The starting design was a 123-residue nanobody directed at a bacterial N-acetylglutamate synthase, or possibly one domain of it. All structures and binding outcomes here were computed, with no experimental measurements behind them.

Target sequence: MANENNIDYDGKSFIPKLNSANGEVSEQTVFHYHQKDTVIWAEYAGGDILKGFLIGTVDEAGMLDFTYQHLNIKKEIKIGKCHSIPVVLKANCIELHEQWQWLNGDHSKGTSILIEI

Starting nanobody: QVQLQESGGGLVQAGGSLRLSCTTSGRTSDIRLLSWFRQAPGEEREFVGAILVRFGITYYADSVKGRFTISRDNAKNTFYLQMNSLKTEDTAVYYCAAITRTRRGGWDPADYWGQGTQVTVSS

The two are predicted to dock like this:
Amino acid sequence: MANENNIDYDGKSFIPKLNSANGEVSEQTVFHYHQKDTVIWAEYAGGDILKGFLIGTVDEAGMLDFTYQHLNIKKEIKIGKCHSIPVVLKANCIELHEQWQWLNGDHSKGTSILIEI
Amino acid sequence: QVQLQESGGGLVQAGGSLRLSCTTSGRTSDIRLLSWFRQAPGEEREFVGAILVRFGITYYADSVKGRFTISRDNAKNTFYLQMNSLKTEDTAVYYCAAITRTRRGGWDPADYWGQGTQVTVSS
């Protein structure tokens, strides 16, 4: 019997895992996720990010592919894309292991880990 | 809406152990992350460890992993930091801090902070 691994992101909140040395995402940023069918979106803010939004898709394995954009404290618009891999921990806590790339500026890449709170 | 108070600090010899307490009050059901930070004189505040309150999962800074353990007593609204195999570089003021379900982000890594408790590790 095939069983889809259906992680429901709707209503989940994430923070960068504390003591993470990950690129652009700061410890003060909070992400609030929403989902309808295969569409996910989120709003985020905190630290150097005044306000941000992301929108994308979730596949049957729970993996996310999205674009994000935010306004930073210097009033610059930052735009990127991200592939996010869920890691399910005990009690069904979700870590999101993210591989991102800026789509404006120098097009640099990075990684981050978010954890559900 | 949430108040945090640390206790249990003191003087201890290197190699020794000490248990800190963080007593919580107010809207304690809103707490989503309970963290410990420390700050030595002239240094930036440093993350020590955290517990994901809804899930009971803990994680720690590399410098303390294997030596420090966070636990909780729900009946007493108290979180603990058990510090074993203490080193002189563990000397600092230790703070507990909380992130709640209503956090919107900001400049501070947490929404609420305790006043701190001094830990001094002598050689």

Numbering runs sequentially along each chain rather than by an antibody scheme. In the nanobody's CDR2, Leu52, Phe55 and Ile57 lay against a target patch that included Leu89, Cys93, Ile115 and the terminal Ile117. Arg54 hydrogen-bonded to the backbone of target Ile117, and Arg32 of CDR1 rested on the same residue. Binder Leu33, Phe47 and Tyr59 gathered around target Leu18, while CDR3 reached target Gln28, Val30, Gly47 and Ile73. Each variant was compared with the working design, the best up to that point, and only improvements were carried forward.

## Ile57Tyr

The Ile57Tyr variant was compared with the starting design, and its predicted binding was far worse. This CDR2 isoleucine had fitted against target Leu89, Lys90 and Cys93. With tyrosine, the nanobody could not be placed reliably, which suggested that the site had little room for a long, rigid ring.

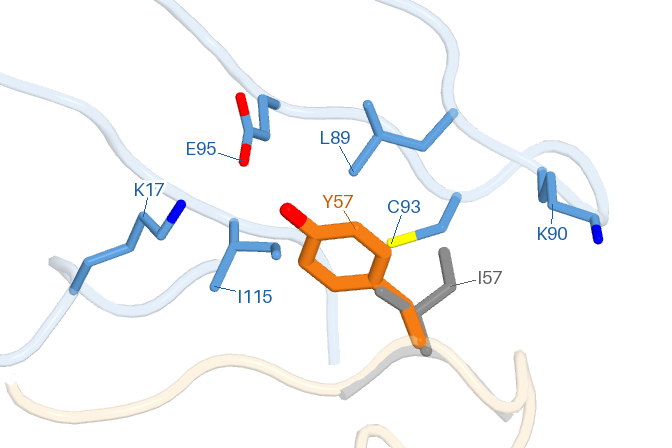
Ile57Tyr, with the old side chain in gray, the new one in orange, and target residues including Leu89, Lys90 and Cys93 in blue. Dashes in these pictures mark polar contacts in a single prediction; the text follows the consensus of the predictions, so the two can differ.

## Ile99Tyr

Under Ile99Tyr, the modelled affinity moved downward. Isoleucine at this CDR3 position had only grazed target Ile15 and Ile117, whereas tyrosine lay against Val30 and Ile117 and hydrogen-bonded to His32. The binder shifted, however: among other changes, its Phe47 left target Leu18 and Asn19 for Glu27. Accommodating the ring may have cost more than the new contacts returned.

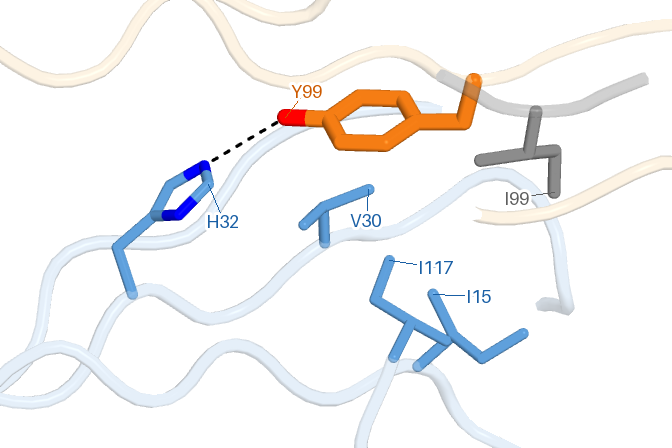
Ile99Tyr with target Ile15, Val30, His32 and Ile117.

## Asp111Gln

Variant Asp111Gln, assessed against the target, gave a predicted gain in affinity and became the working design. The CDR3 aspartate had no lasting partner, but the longer, neutral glutamine reached target Gln28. The pose shifted too. Binder Leu33, Phe37 and Tyr59 picked up target Ile15, Glu27 and Ile115, respectively, while contacts with Leu18, Asn19 and Ala91 were lost. Removing a negative charge near target Glu27 may have helped alongside the added reach.

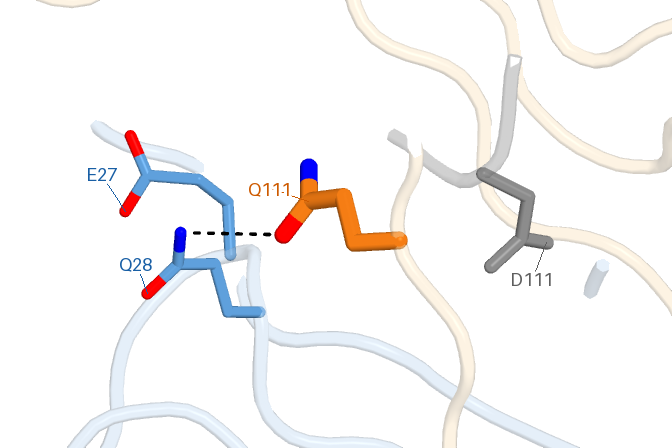
Asp111Gln with target Glu27 and Gln28.

## Phe55His

The takeaway for Phe55His was that computed binding deteriorated. In CDR2, phenylalanine had spanned target Cys93, Glu116 and Ile117, and histidine retained only Cys93. Its smaller, more polar ring apparently covered too little of this surface.

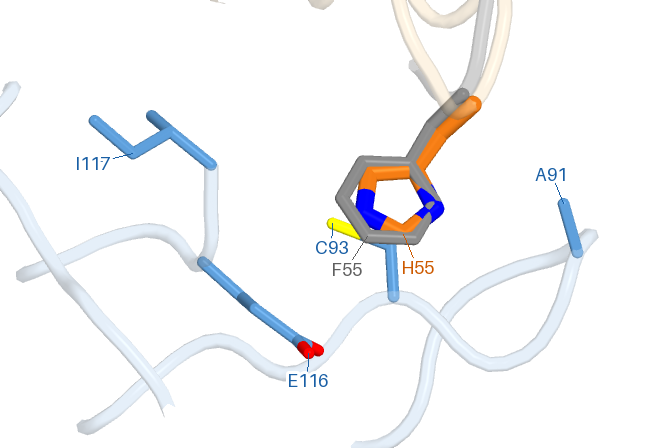
Phe55His with target Ala91, Cys93, Glu116 and Ile117.

## Ile99Arg

Given Ile99Arg, the nanobody was expected to bind far worse. In the working design, Ile99 now rested on target Val30, and arginine exchanged that contact for a hydrogen bond to the Gln28 backbone. A charged group is costly to draw out of water, and the bond probably did not repay it. Together with the tyrosine result, this suggested a preference for a compact nonpolar side chain.

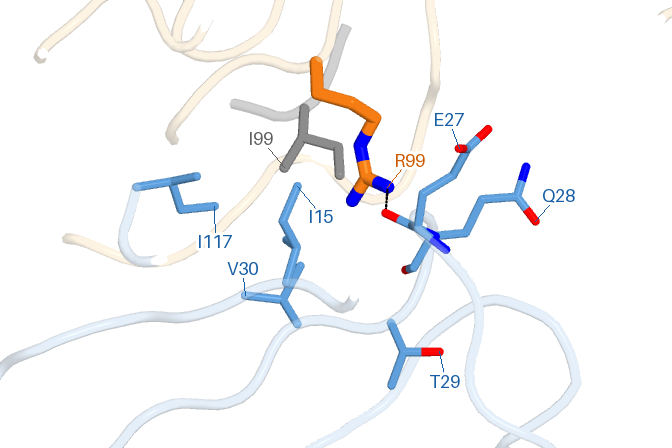
Ile99Arg with target residues including Gln28, Val30 and Ile117.

## Arg54Tyr

The Arg54Tyr variant was set against the working design, and its predicted binding was worse. This CDR2 arginine had formed a salt bridge with target Glu116 and a hydrogen bond to the Ile117 backbone. Tyrosine found no stable contact, and the binder adopted a different pose. A long, positively charged donor seemed better suited to this acidic end of the target.

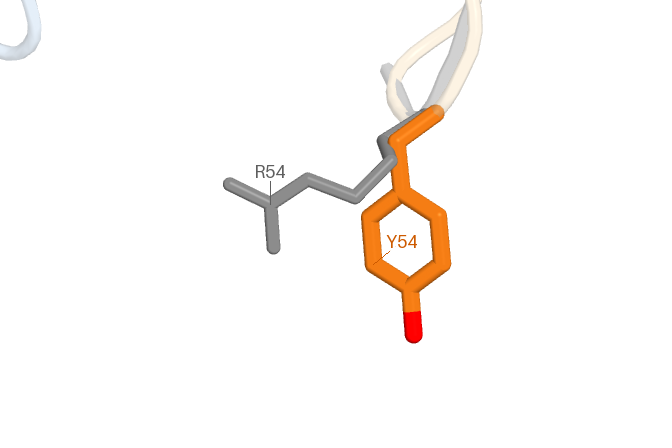
Arg54Tyr, with the old binder laid onto the new pose and no target residue near enough to draw.

## Leu52Lys

Under Leu52Lys, predicted affinity fell steeply. The CDR2 leucine had made a hydrophobic contact with target Ile115, and the lysine variant yielded no trustworthy pose. A likely reason was that the substitution brought a charge against a nonpolar surface that could not replace its surrounding water.

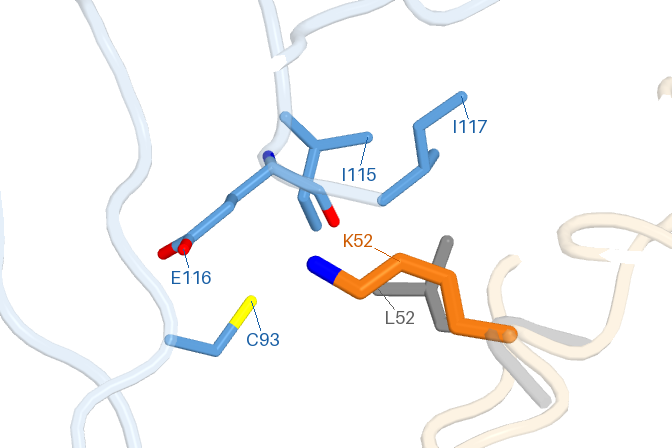
Leu52Lys laid onto the earlier design's pose, with target Cys93, Ile115, Glu116 and Ile117.

## Phe55Met

Variant Phe55Met showed a large loss in computed affinity. Phenylalanine had covered target Cys93, Glu116 and Ile117, but with methionine the binding mode was uncertain. Hydrophobicity alone appeared insufficient here, perhaps because a flexible chain lacks the broad, flat face of a phenyl ring.

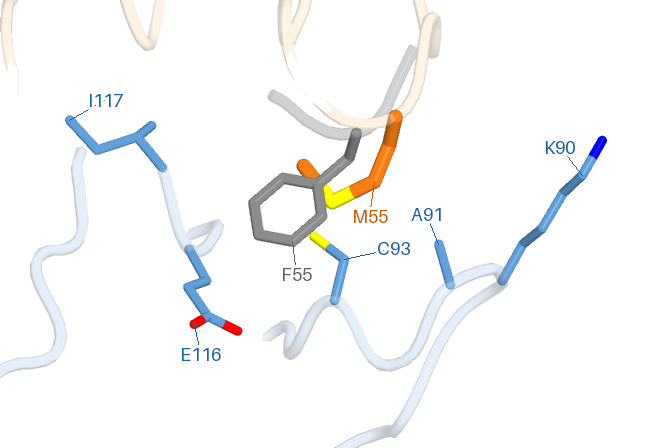
Phe55Met with target Lys90, Ala91, Cys93, Glu116 and Ile117.

## Arg32Phe

For Arg32Phe, the upshot was weaker predicted binding. Both the old and the new CDR1 side chain lay against target Ile117, so the contacts did not explain the loss. Arginine's charge or flexibility may have mattered.

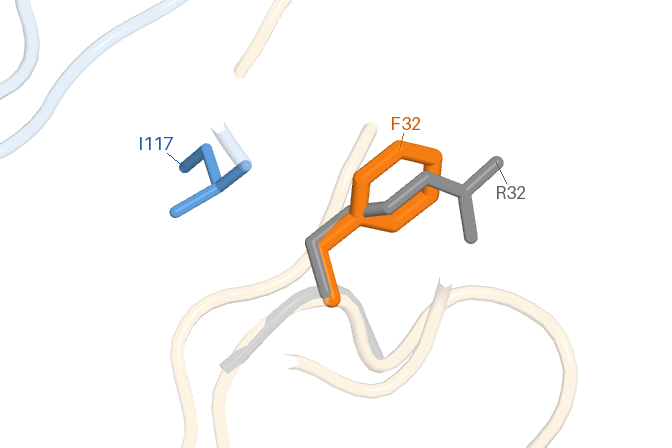
Arg32Phe with target Ile117.

## Phe55Leu

With Phe55Leu, the nanobody was expected to bind much more weakly. As with methionine, no dependable pose replaced the one in which phenylalanine met target Cys93, Glu116 and Ile117. Leucine is nonpolar but shorter and branched, which strengthened the inference that shape mattered at this position.

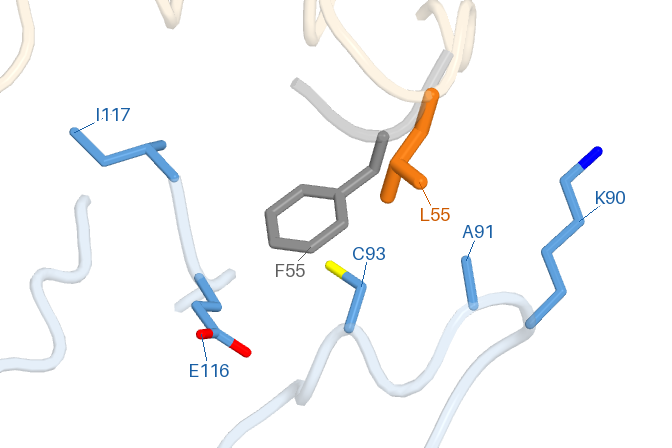
Phe55Leu with target Lys90, Ala91, Cys93, Glu116 and Ile117.

## Arg32His and Pro109Gly

The variant combining Arg32His and Pro109Gly was judged far worse than the working design in predicted binding. Histidine only brushed target Ile117, where arginine had packed. In CDR3, proline had rested on target Ala45 and Gly46, while glycine held no steady contact and may have loosened the loop. The loss could not be assigned to either substitution alone.

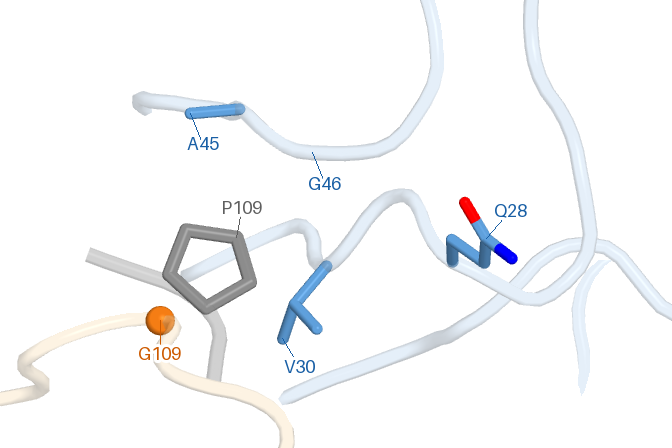
Pro109Gly with target Gln28, Val30, Ala45 and Gly46.

## Ile57Lys and Pro109Leu

Under Ile57Lys and Pro109Leu together, modelled affinity dropped sharply. Isoleucine had contacted target Leu89, Lys90 and Cys93, and proline had contacted Ala45 and Gly46, but the variant could not be positioned with confidence. The new lysine may have been repelled by target Lys90, or leucine may have altered the CDR3 loop. Their effects were not separated.

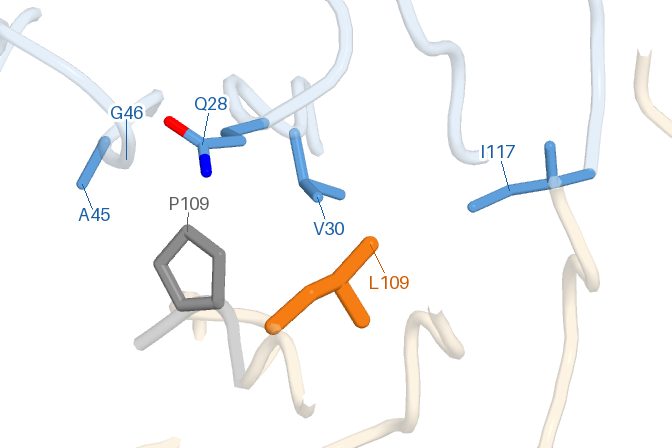
Pro109Leu laid onto the earlier design's pose, with target residues including Val30, Ala45 and Gly46.

## Leu52Ile and Gly56Lys

The variant with Leu52Ile and Gly56Lys, both in CDR2, showed a gain in predicted affinity, and both substitutions joined Asp111Gln in the working design. Isoleucine kept the contact with target Ile115 and added Ile117. Lysine, like the glycine before it, only skimmed target Lys90. A nonpolar side chain branching closer to the backbone plausibly fitted better at position 52, although neither substitution was tested alone.

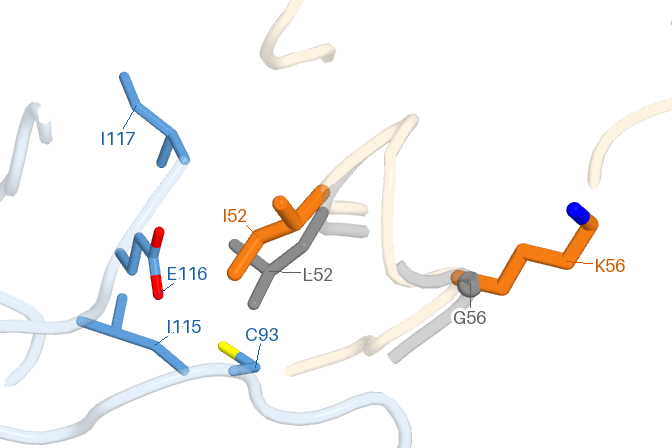
Leu52Ile and Gly56Lys with target Cys93, Ile115, Glu116 and Ile117.

## Pro109Ser

The takeaway for Pro109Ser was that predicted binding held about steady, so proline stayed. It had been touching target Ala45, whereas serine touched Val30. One small contact seemed to stand in for another, so the proline ring did not appear essential, and the earlier paired losses could not simply be blamed on its removal.

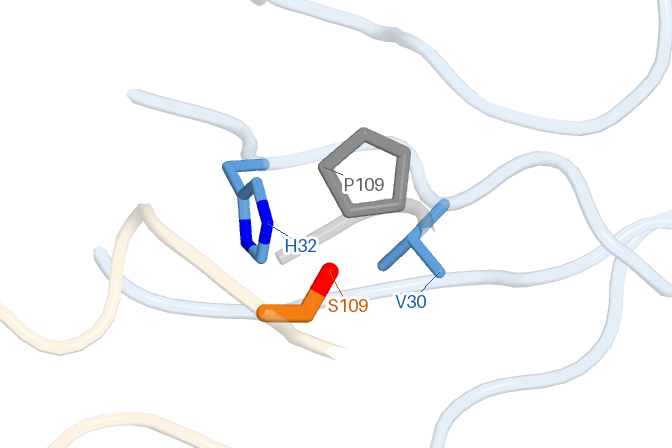
Pro109Ser with target Val30 and His32, the old binder laid onto the new pose.

## Phe55Lys

Given Phe55Lys, the binder was expected to hold the target less well. Lysine still lay along target Cys93 and Glu116 and formed a salt bridge with the latter, but it lost Ile117. Binder Arg32 also lost its hydrogen bond to the Ile117 backbone, and binder Ile57 parted from target Leu89. The salt bridge may have softened the loss without making up for the phenyl ring.

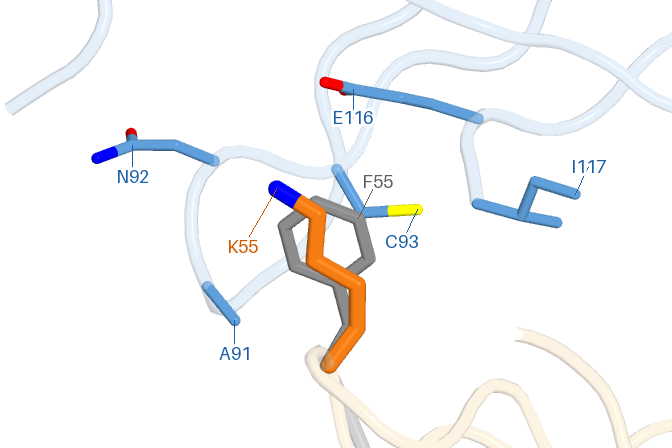
Phe55Lys with target residues including Cys93, Glu116 and Ile117.

## Trp107Glu

The Trp107Glu variant was judged roughly equivalent to the working design in computed binding and was not carried forward. The CDR3 tryptophan had lain against target Val30 and His32 and hydrogen-bonded to the histidine. Glutamate scarcely reached His32, and binder Arg54 lost its hydrogen bond to the target Ile117 backbone. The contacts did not explain why these losses cost so little.

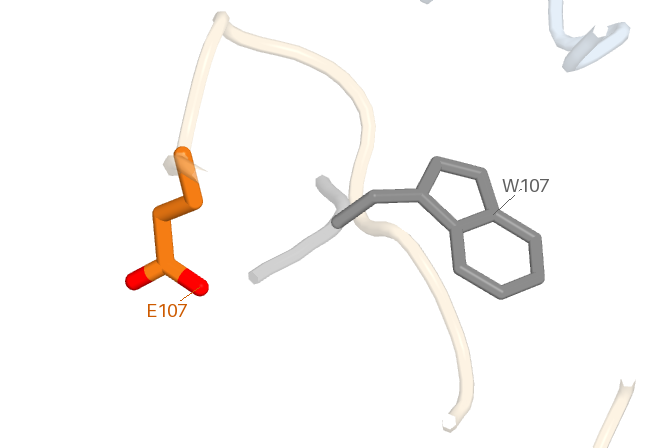
Trp107Glu, with the old binder laid onto the new pose and no target residue close enough to show.

## Arg101Ile

Under Arg101Ile, predicted affinity moved upward, and the substitution was kept. Arginine at this CDR3 position had made no persistent contact, while isoleucine settled against target Ile117. It probably extended the hydrophobic cover already given to that residue by binder Ile52 and Phe55.

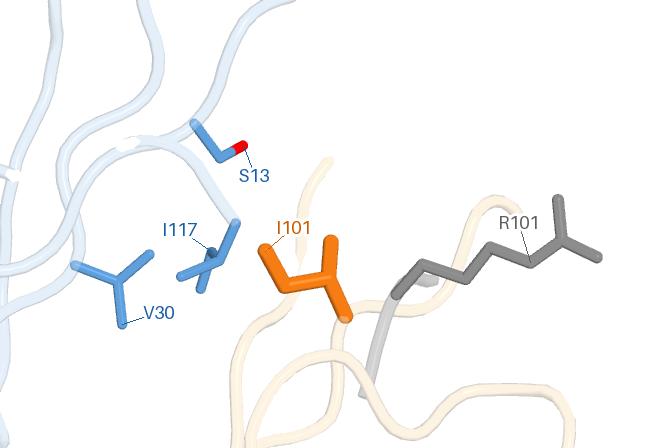
Arg101Ile with target Ser13, Val30 and Ile117.

## The final design and the target's preferences

The best design carried Leu52Ile, Gly56Lys, Arg101Ile and Asp111Gln. It was predicted to bind far better than the start, and its interface was modelled with confidence.

Final nanobody: QVQLQESGGGLVQAGGSLRLSCTTSGRTSDIRLLSWFRQAPGEEREFVGAIIVRFKITYYADSVKGRFTISRDNAKNTFYLQMNSLKTEDTAVYYCAAITITRRGGWDPAQYWGQGTQVTVSS

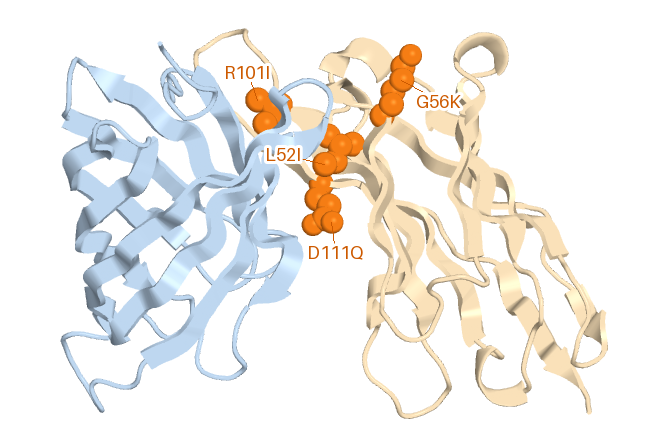
The whole final complex, with the target in pale blue, the binder in pale orange and the side chains that differ from the start as orange spheres.

The predictions favored closely fitted nonpolar side chains over target Leu89, Cys93, Ile115 and Ile117. On the binder, that meant phenylalanine at 55, which none of the tested replacements matched, and branched aliphatic residues at 52, 57 and 101. Arginine was preferred at 32 and 54, both of which hydrogen-bonded to the target Ile117 backbone in the final model. On the neighboring surface, the predictions favored a compact isoleucine at 99 against target Val30 and a neutral glutamine at 111 against target Gln28. Binder positions 107 and 109 touched the target but tolerated glutamate and serine, respectively.

The models argued against a positive charge at 52, a bulky ring at 57, larger or charged side chains at 99, and aromatic replacements for Arg32 or Arg54. A new hydrogen bond or salt bridge did not improve predicted binding where it came at the expense of existing packing.